Side-chain preferences of a nanobody against a META domain-containing protein

A proline near the start of a helix marks the site examined here, with an arginine-bearing loop before it and an alanine-rich helical face after it. The target is a META domain-containing protein from Paracoccaceae, and the binder is a nanobody.

Target sequence: MALATGACIADETMTTEPETGSAWELLRLDGAPFPARATLTFPEPGLVAGLAPCNSFSGDLLAPLPAFRLGPARVTRRACADLPAEGRFFAALGAVTMAAVQGDTLTLSAPGGPEMIFARVQP

Starting nanobody: QLQLVESGGGLVQAGGSLRLSCTASGSTYDMGWFRQGPGKEREFVAYIARSVGMIYYADSVKGRFTISRDNAKNTLYLQMNSLKSEDTAVYYCAAVYTSGGKYREVWGKGTRVTVSS

In silico complex, binder last:
Amino acid sequence: MALATGACIADETMTTEPETGSAWELLRLDGAPFPARATLTFPEPGLVAGLAPCNSFSGDLLAPLPAFRLGPARVTRRACADLPAEGRFFAALGAVTMAAVQGDTLTLSAPGGPEMIFARVQP
Amino acid sequence: QLQLVESGGGLVQAGGSLRLSCTASGSTYDMGWFRQGPGKEREFVAYIARSVGMIYYADSVKGRFTISRDNAKNTLYLQMNSLKSEDTAVYYCAAVYTSGGKYREVWGKGTRVTVSS
């Protein structure tokens, strides 16, 4: 127990940054289940991409991880009924300032601001 | 909770025009118009995605409808020209706003537009 549990417990409490090539699906926004599909990927150092509820997007990180400062997003021009959920997604994504990975969970957050909880998925 | 109040709906003949307004009780990010016709699901009409700097229109309304907003008055507009009977619907305003550092969406109660021949 102590040998294996100790190492696992220490690893479970460590936070890291999202690695290049990783992919994540949004589960919760501000403590509630997110009502649409959204994903976040880190295809290259300094680049973020993904799927918002209606559109695909990409953007540059303006600071090195674990800071999270997404610059202006490049977004496709699709409209769908989930545009308000997409608006929440992009607004929160633009307001978070920190990224933390703990196991299969990515948390994007800002002090006094939004919190986004993602689960790891296959790229 | 932020509130949205739509107005400007009514009965109009085909080919006519109406201007819808939606006043928010506070500041918003995104705002847009959706509609639900008789026996149909709610559908997208026009949307200002302020967070990403885009304006969207449904193909069925492009060239006829214009969305705009006046941030000083917290008001969203939909100018509807060349109205057709298929534009008959309840029109809903939707918005994204922040409360306590959290982003939320809100919907108005709707305003009815009826287009007659």
């Amino acid at each position: 127990m102590a040998l294996a549990t100790g190492a696992c417990i220490a690893d479970e409490t460590m936070t890291t940054e999202p690695e290049t090539g990783s992919a994540w699906e949004l589960l919760r926004l501000d403590g509630a289940p997110f009502p649409a599909r959204a994903t976040l990927t880190f295809p290259e150092p300094g680049l973020v991409a993904g799927l918002a509820p209606c559109n695909s997007f990409s953007g540059d990180l303006l600071a090195p991880l674990p800071a999270f400062r997404l610059g202006p997003a490049r977004v496709t021009r699709r409209a769908c009924a989930d545009l308000p959920a997409e608006g929440r997604f992009f607004a929160a994504l633009g307001a978070v300032t920190m990224a933390a990975v703990q196991g299969d969970t990515l948390t994007l957050s800002a002090p006094g601001g939004p919190e986004m909880i993602f689960a790891r998925v296959q790229p | 909770q932020l509130q949205l109040v739509e107005s400007g709906g009514g009965l109009v003949q085909a080919g006519g025009s109406l201007r819808l307004s939606c006043t928010a009780s506070g500041s918003t990010y995104d705002m847009g118009w959706f509609r639900q016709g008789p026996g149909k699901e709610r559908e997208f009409v026009a949307y200002i995605a302020r967070s990403v700097g885009m304006i969207y229109y449904a193909d069925s309304v492009k060239g006829r409808f214009t969305i705009s907003r006046d941030n000083a008055k917290n008001t969203l507009y939909l100018q509807m020209n060349s109205l057709k009977s298929e534009d008959t619907a309840v029109y809903y305003c939707a918005a994204v706003y922040t409360s306590g550092g959290k982003y939320r969406e809100v919907w108005g109660k709707g305003t009815r537009v009826t287009v007659s021949s």

All structures and outcomes are computed rather than measured, with each effect drawn from a comparison of predicted interfaces. Numbering is sequential along each chain and follows no antibody scheme.

The first design changes binder aspartate 30 to threonine in CDR1 and arginine 104 to proline in CDR3, two of the three binding loops. By the model's reckoning, it is a far weaker binder than the start. Binder Asp30 originally grazes target Leu83 and Gly87, and Arg104 grazes target Arg88. The variant cannot be placed reliably, and neither edit can be blamed alone.

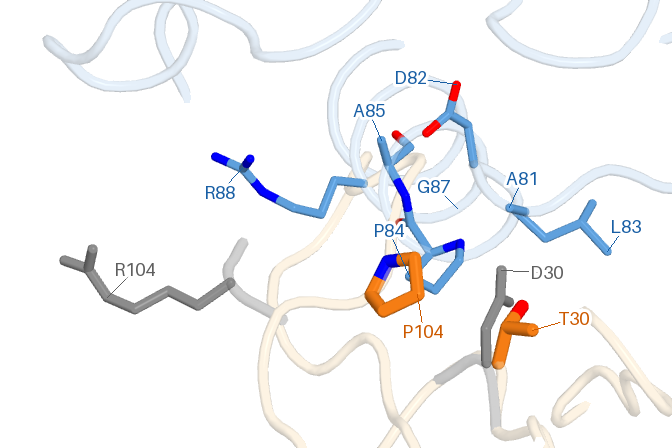
Aspartate 30 to threonine and arginine 104 to proline, laid onto the earlier pose near target Leu83, Gly87 and Arg88, with old side chains gray, new ones orange and target residues blue. Throughout, dashed lines are the polar contacts of just the one model drawn; only those that persist from model to model count as bonds in the text.

With lysine 102 to aspartate in CDR3, the nanobody is predicted to bind about as well as before. Either side chain rests against the target's Asp30, and bringing two negative charges together carries no evident cost here. The starting design is retained.

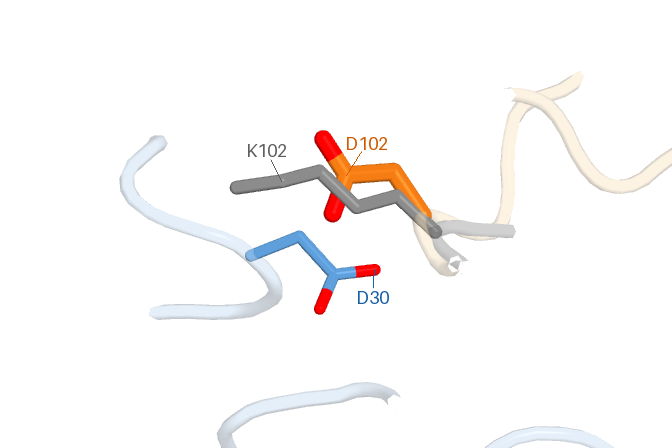
Lysine 102 to aspartate, beside target Asp30.

Under arginine 104 to tyrosine, predicted affinity goes up. Tyrosine, like arginine, only brushes target Arg88, but binder Lys102 gains a salt bridge to target Asp30 and a hydrogen bond to the backbone of target Gly113, while binder Tyr103 stops packing against Arg88. The benefit may therefore come indirectly, from how the loop settles. This becomes the best design so far.

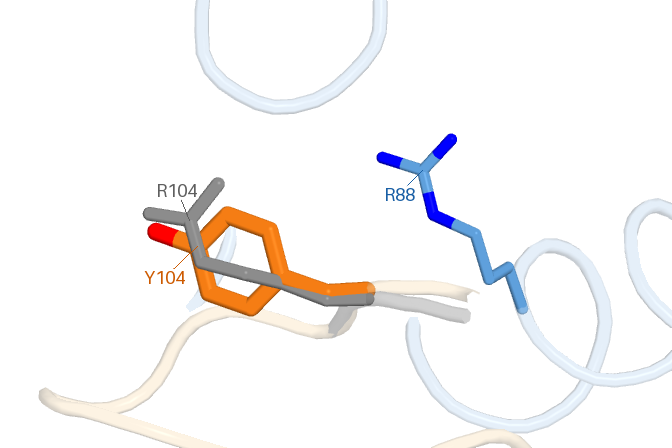
Arginine 104 to tyrosine, beside target Arg88.

Changing tyrosine 104 to glutamate is expected to leave the nanobody less able to bind. Despite its opposite charge, glutamate hardly engages target Arg88. Binder Tyr103 regains its packing there, but Lys102 loses its hydrogen bond to target Gly113, which may contribute to the decline. Tyr104 stays.

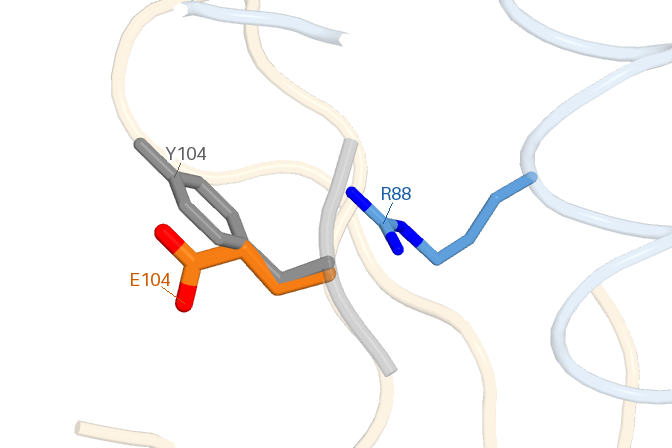
Tyrosine 104 to glutamate, beside target Arg88.

The next design pairs tyrosine 103 to isoleucine with glutamate 105 to tryptophan, and is modelled as a far weaker binder than the best design so far. Both CDR3 positions keep their target partners. Elsewhere, binder Phe34 and Val96 lose contact with target Ala81 and Pro84 respectively, and binder Tyr47 loses its hydrogen bond to the backbone of target Leu83. The pair may shift the nanobody on the helix, and both edits are dropped.

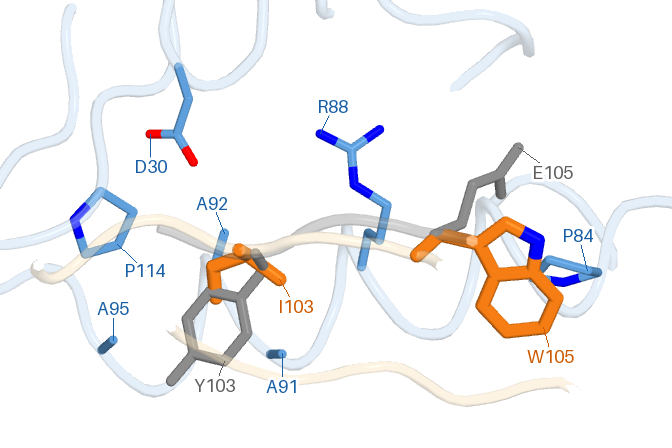
Tyrosine 103 to isoleucine and glutamate 105 to tryptophan, with target Pro84, Arg88, Ala91, Ala92 and Pro114.

As for serine 51 to isoleucine in CDR2, the nanobody ends up binding better in the prediction. Serine scarcely reaches target Gly87 and Phe90, whereas isoleucine lies against both and against Ala91, although binder Tyr29 loses its own contact with that alanine. A larger nonpolar side chain plausibly fills the space that glycine and alanine leave on the helix surface. The edit is carried forward.

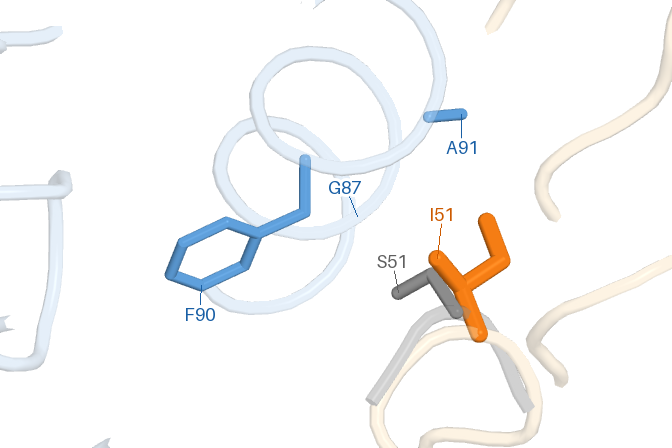
Serine 51 to isoleucine, with target Gly87, Phe90 and Ala91.

Under tyrosine 56 to tryptophan, at the end of CDR2, computed affinity falls sharply. Tyrosine spans target Arg77, Arg78, Ala79 and Leu83, but tryptophan keeps only the last two. Binder Ile51 also loses its packing with target Gly87, and Glu105 with target Arg88. The larger ring seems to fit this loop poorly, and tyrosine is kept.

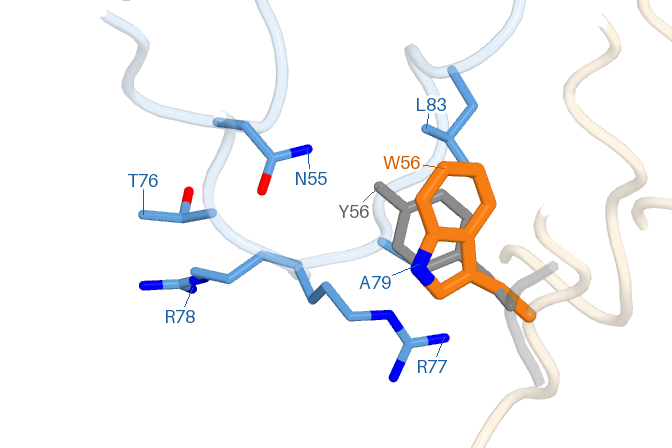
Tyrosine 56 to tryptophan, with target Arg77, Arg78, Ala79 and Leu83.

Changing tyrosine 104 to phenylalanine is predicted to leave the nanobody much less able to bind. Only a hydroxyl is removed, yet no dependable arrangement of the complex emerges. Tyrosine's marginal contact with target Arg88 does not explain so large an effect. The edit is discarded.

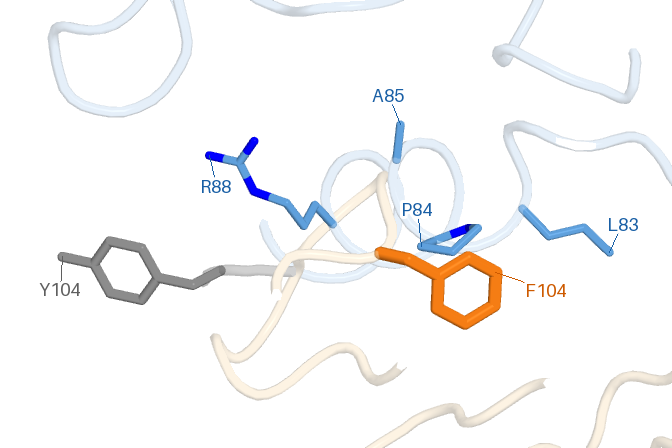
Tyrosine 104 to phenylalanine, laid onto the earlier pose near target Pro84, Ala85 and Arg88.

Binder aspartate 30 to asparagine gives, by the model's estimate, a far weaker binder than the best design so far. Asparagine keeps the size of aspartate without its charge, and the placement of the nanobody becomes uncertain. Since aspartate only skims target Leu83 and Gly87, its role may lie in shaping the binder's own loops. It is retained.

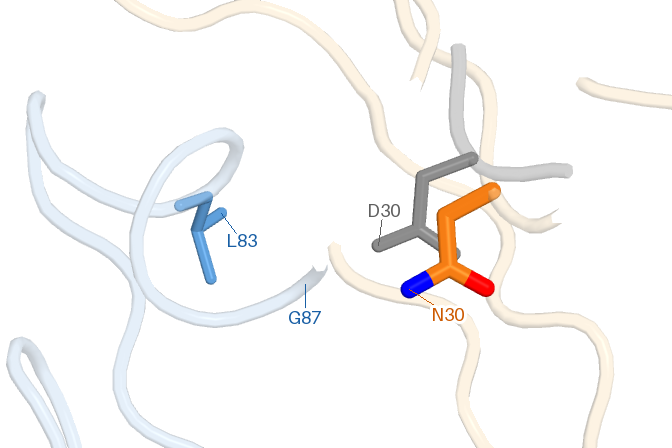
Binder aspartate 30 to asparagine, with target Leu83 and Gly87.

With binder aspartate 30 to methionine and tyrosine 47 to tryptophan together, modelled binding ends up far worse. Tyr47, at the start of CDR2, normally covers target Leu83 and Pro84 and hydrogen bonds to the Leu83 backbone. The variant gives no trustworthy structure, and the two effects cannot be separated. Neither edit is kept.

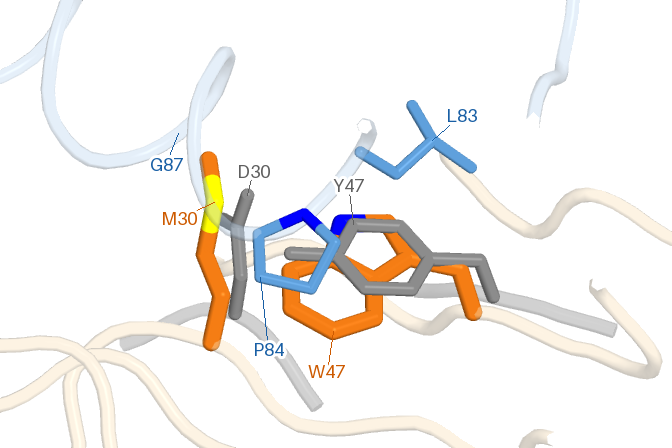
Binder aspartate 30 to methionine and tyrosine 47 to tryptophan, with target Leu83, Pro84 and Gly87.

Under binder aspartate 30 to glycine, predicted affinity drops steeply. The light contact with target Leu83 and Gly87 gives way to a complex that cannot be modelled with confidence. Removing the side chain thus fails as neutralising it does, which is consistent with a structural need for the carboxylate. Aspartate stays.

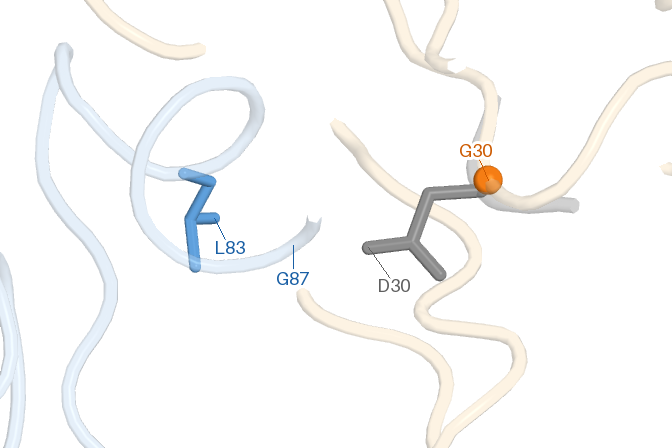
Binder aspartate 30 to glycine, with target Leu83 and Gly87.

Changing tyrosine 56 to arginine is expected to leave the nanobody far less able to bind. Arginine makes a hydrogen bond to the backbone of target Arg78, but gives up the ring's packing and brings a positive charge close to target Arg77. Binder Ile51, Val52 and Glu105 each lose a contact with the helix as well. Lost packing and repulsion probably both contribute, and the edit is dropped.

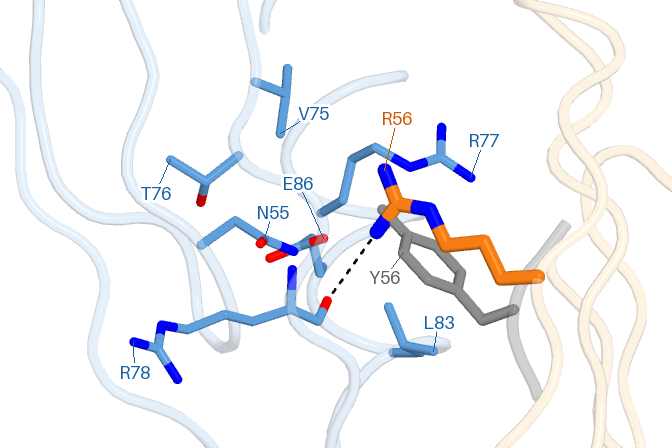
Tyrosine 56 to arginine, with target Arg77, Arg78 and Leu83.

Tyrosine 103 to valine yields, by the model's reckoning, about as good a binder as the best design so far. Valine keeps the backbone hydrogen bond to target Arg88 and the packing against Arg88, Ala91 and Ala92, losing target Pro114 but adding a backbone bond to target Asp30. Binder Ile51 and Val52 lose some helix contacts, while Tyr29 regains one. The ring appears dispensable, which hints that tryptophan 105 was the costlier half of the earlier pair. With no gain, Tyr103 remains.

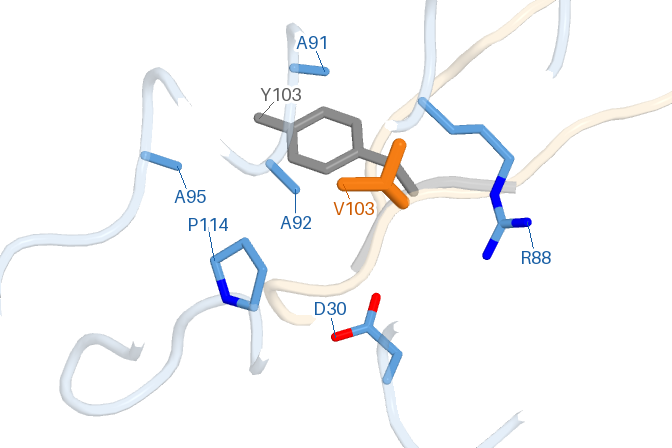
Tyrosine 103 to valine, with target Asp30, Arg88, Ala91, Ala92 and Pro114.

As for arginine 50 to glutamate in CDR2 with threonine 98 to proline in CDR3, the nanobody is computed to bind better. Neither position touches the target consistently before or after, and the one new contact is between binder Tyr103 and target Ala95. Reduced positive charge or a stiffer loop could help, but the contacts do not settle the cause. Both edits are carried forward.

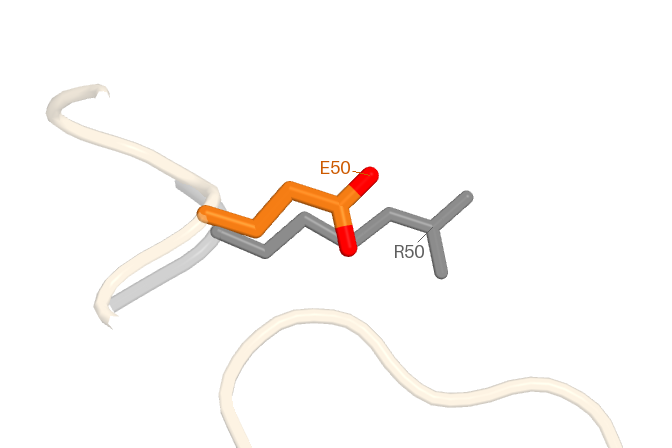
Arginine 50 to glutamate, with no target residue near enough to draw.

Under tyrosine 56 to aspartate, modelled affinity goes down. An acid might seem suited to target Arg77 and Arg78, but this short side chain hardly reaches them or Ala79, and loses Leu83 altogether. Complementary charge apparently cannot replace a well-fitted ring, so tyrosine stays.

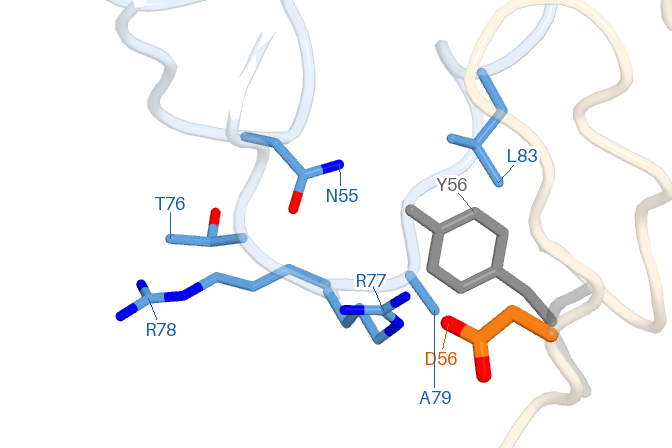
Tyrosine 56 to aspartate, with target Arg77, Arg78, Ala79 and Leu83.

Combining tyrosine 29 to leucine in CDR1 with valine 52 to isoleucine in CDR2 is predicted to leave the nanobody better able to bind. Position 29 has no lasting target contact in either form. Valine 52 meets only target Phe90, whereas the longer isoleucine also reaches target Val75. This added nonpolar contact is a plausible cause, though neither edit is tested alone. The pair is adopted.

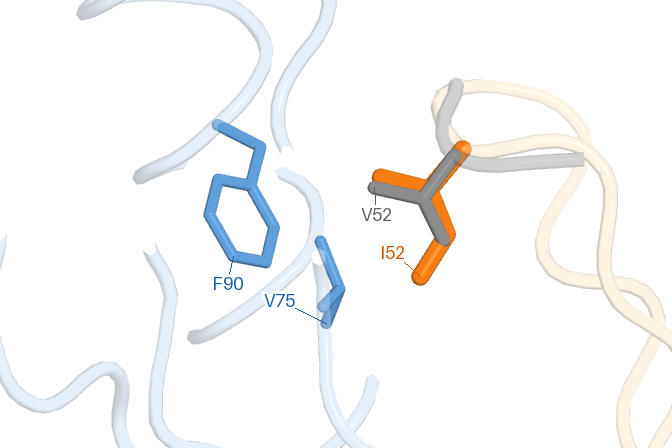
Valine 52 to isoleucine, with target Val75 and Phe90.

Tyrosine 47 to asparagine is modelled as a far weaker binder than the best design so far. Asparagine keeps neither the packing against target Leu83 and Pro84 nor the hydrogen bond to the Leu83 backbone. Farther away, binder Lys102 loses its bonds to target Asp30 and Gly113, and Glu105 its packing with target Arg88, suggesting that Tyr47 helps seat the whole nanobody. The edit is rejected.

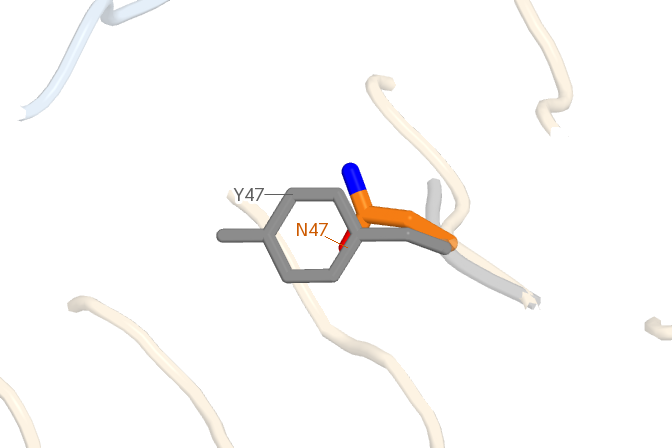
Tyrosine 47 to asparagine, with the earlier binder laid onto the new pose and no target residue near enough to draw.

The best design overall carries tyrosine 29 to leucine, arginine 50 to glutamate, serine 51 to isoleucine, valine 52 to isoleucine, threonine 98 to proline and arginine 104 to tyrosine. It is predicted to bind far better than the start, through a confidently modelled interface.

Final nanobody: QLQLVESGGGLVQAGGSLRLSCTASGSTLDMGWFRQGPGKEREFVAYIAEIIGMIYYADSVKGRFTISRDNAKNTLYLQMNSLKSEDTAVYYCAAVYPSGGKYYEVWGKGTRVTVSS

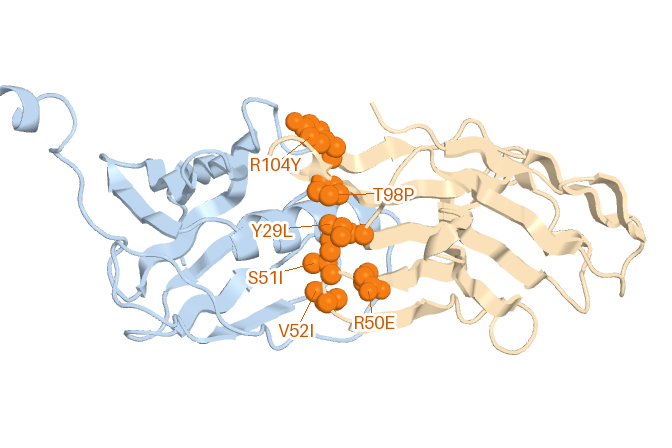
The whole final complex, with the target pale blue, the binder pale orange and side chains that differ from the start as orange spheres.

The predictions favor a binder that surrounds target Leu83 and Pro84 with largely aromatic side chains, here Phe34, Phe44, Tyr47, Val96 and Trp107, with Tyr47 also bonding to the target backbone. Against the Arg77 to Ala79 loop, they favor tyrosine at binder position 56 over a larger ring or either charge. Isoleucines at 51 and 52 suit the nonpolar patch of target Val75, Gly87, Phe90 and Ala91, with firmer evidence for 51.

In CDR3, position 103 supplies a backbone hydrogen bond and helix packing as either tyrosine or valine, Glu105 lies against target Pro84 and Arg88, and position 102 tolerates charge reversal, at least in the starting design. The predictions also favor binder Asp30, Tyr104 and the pairing of Glu50 with Pro98, although these make little or no target contact. They argue against shortening Tyr47, replacing Tyr56, or assuming that a conservative edit is safe at binder position 30 or 104.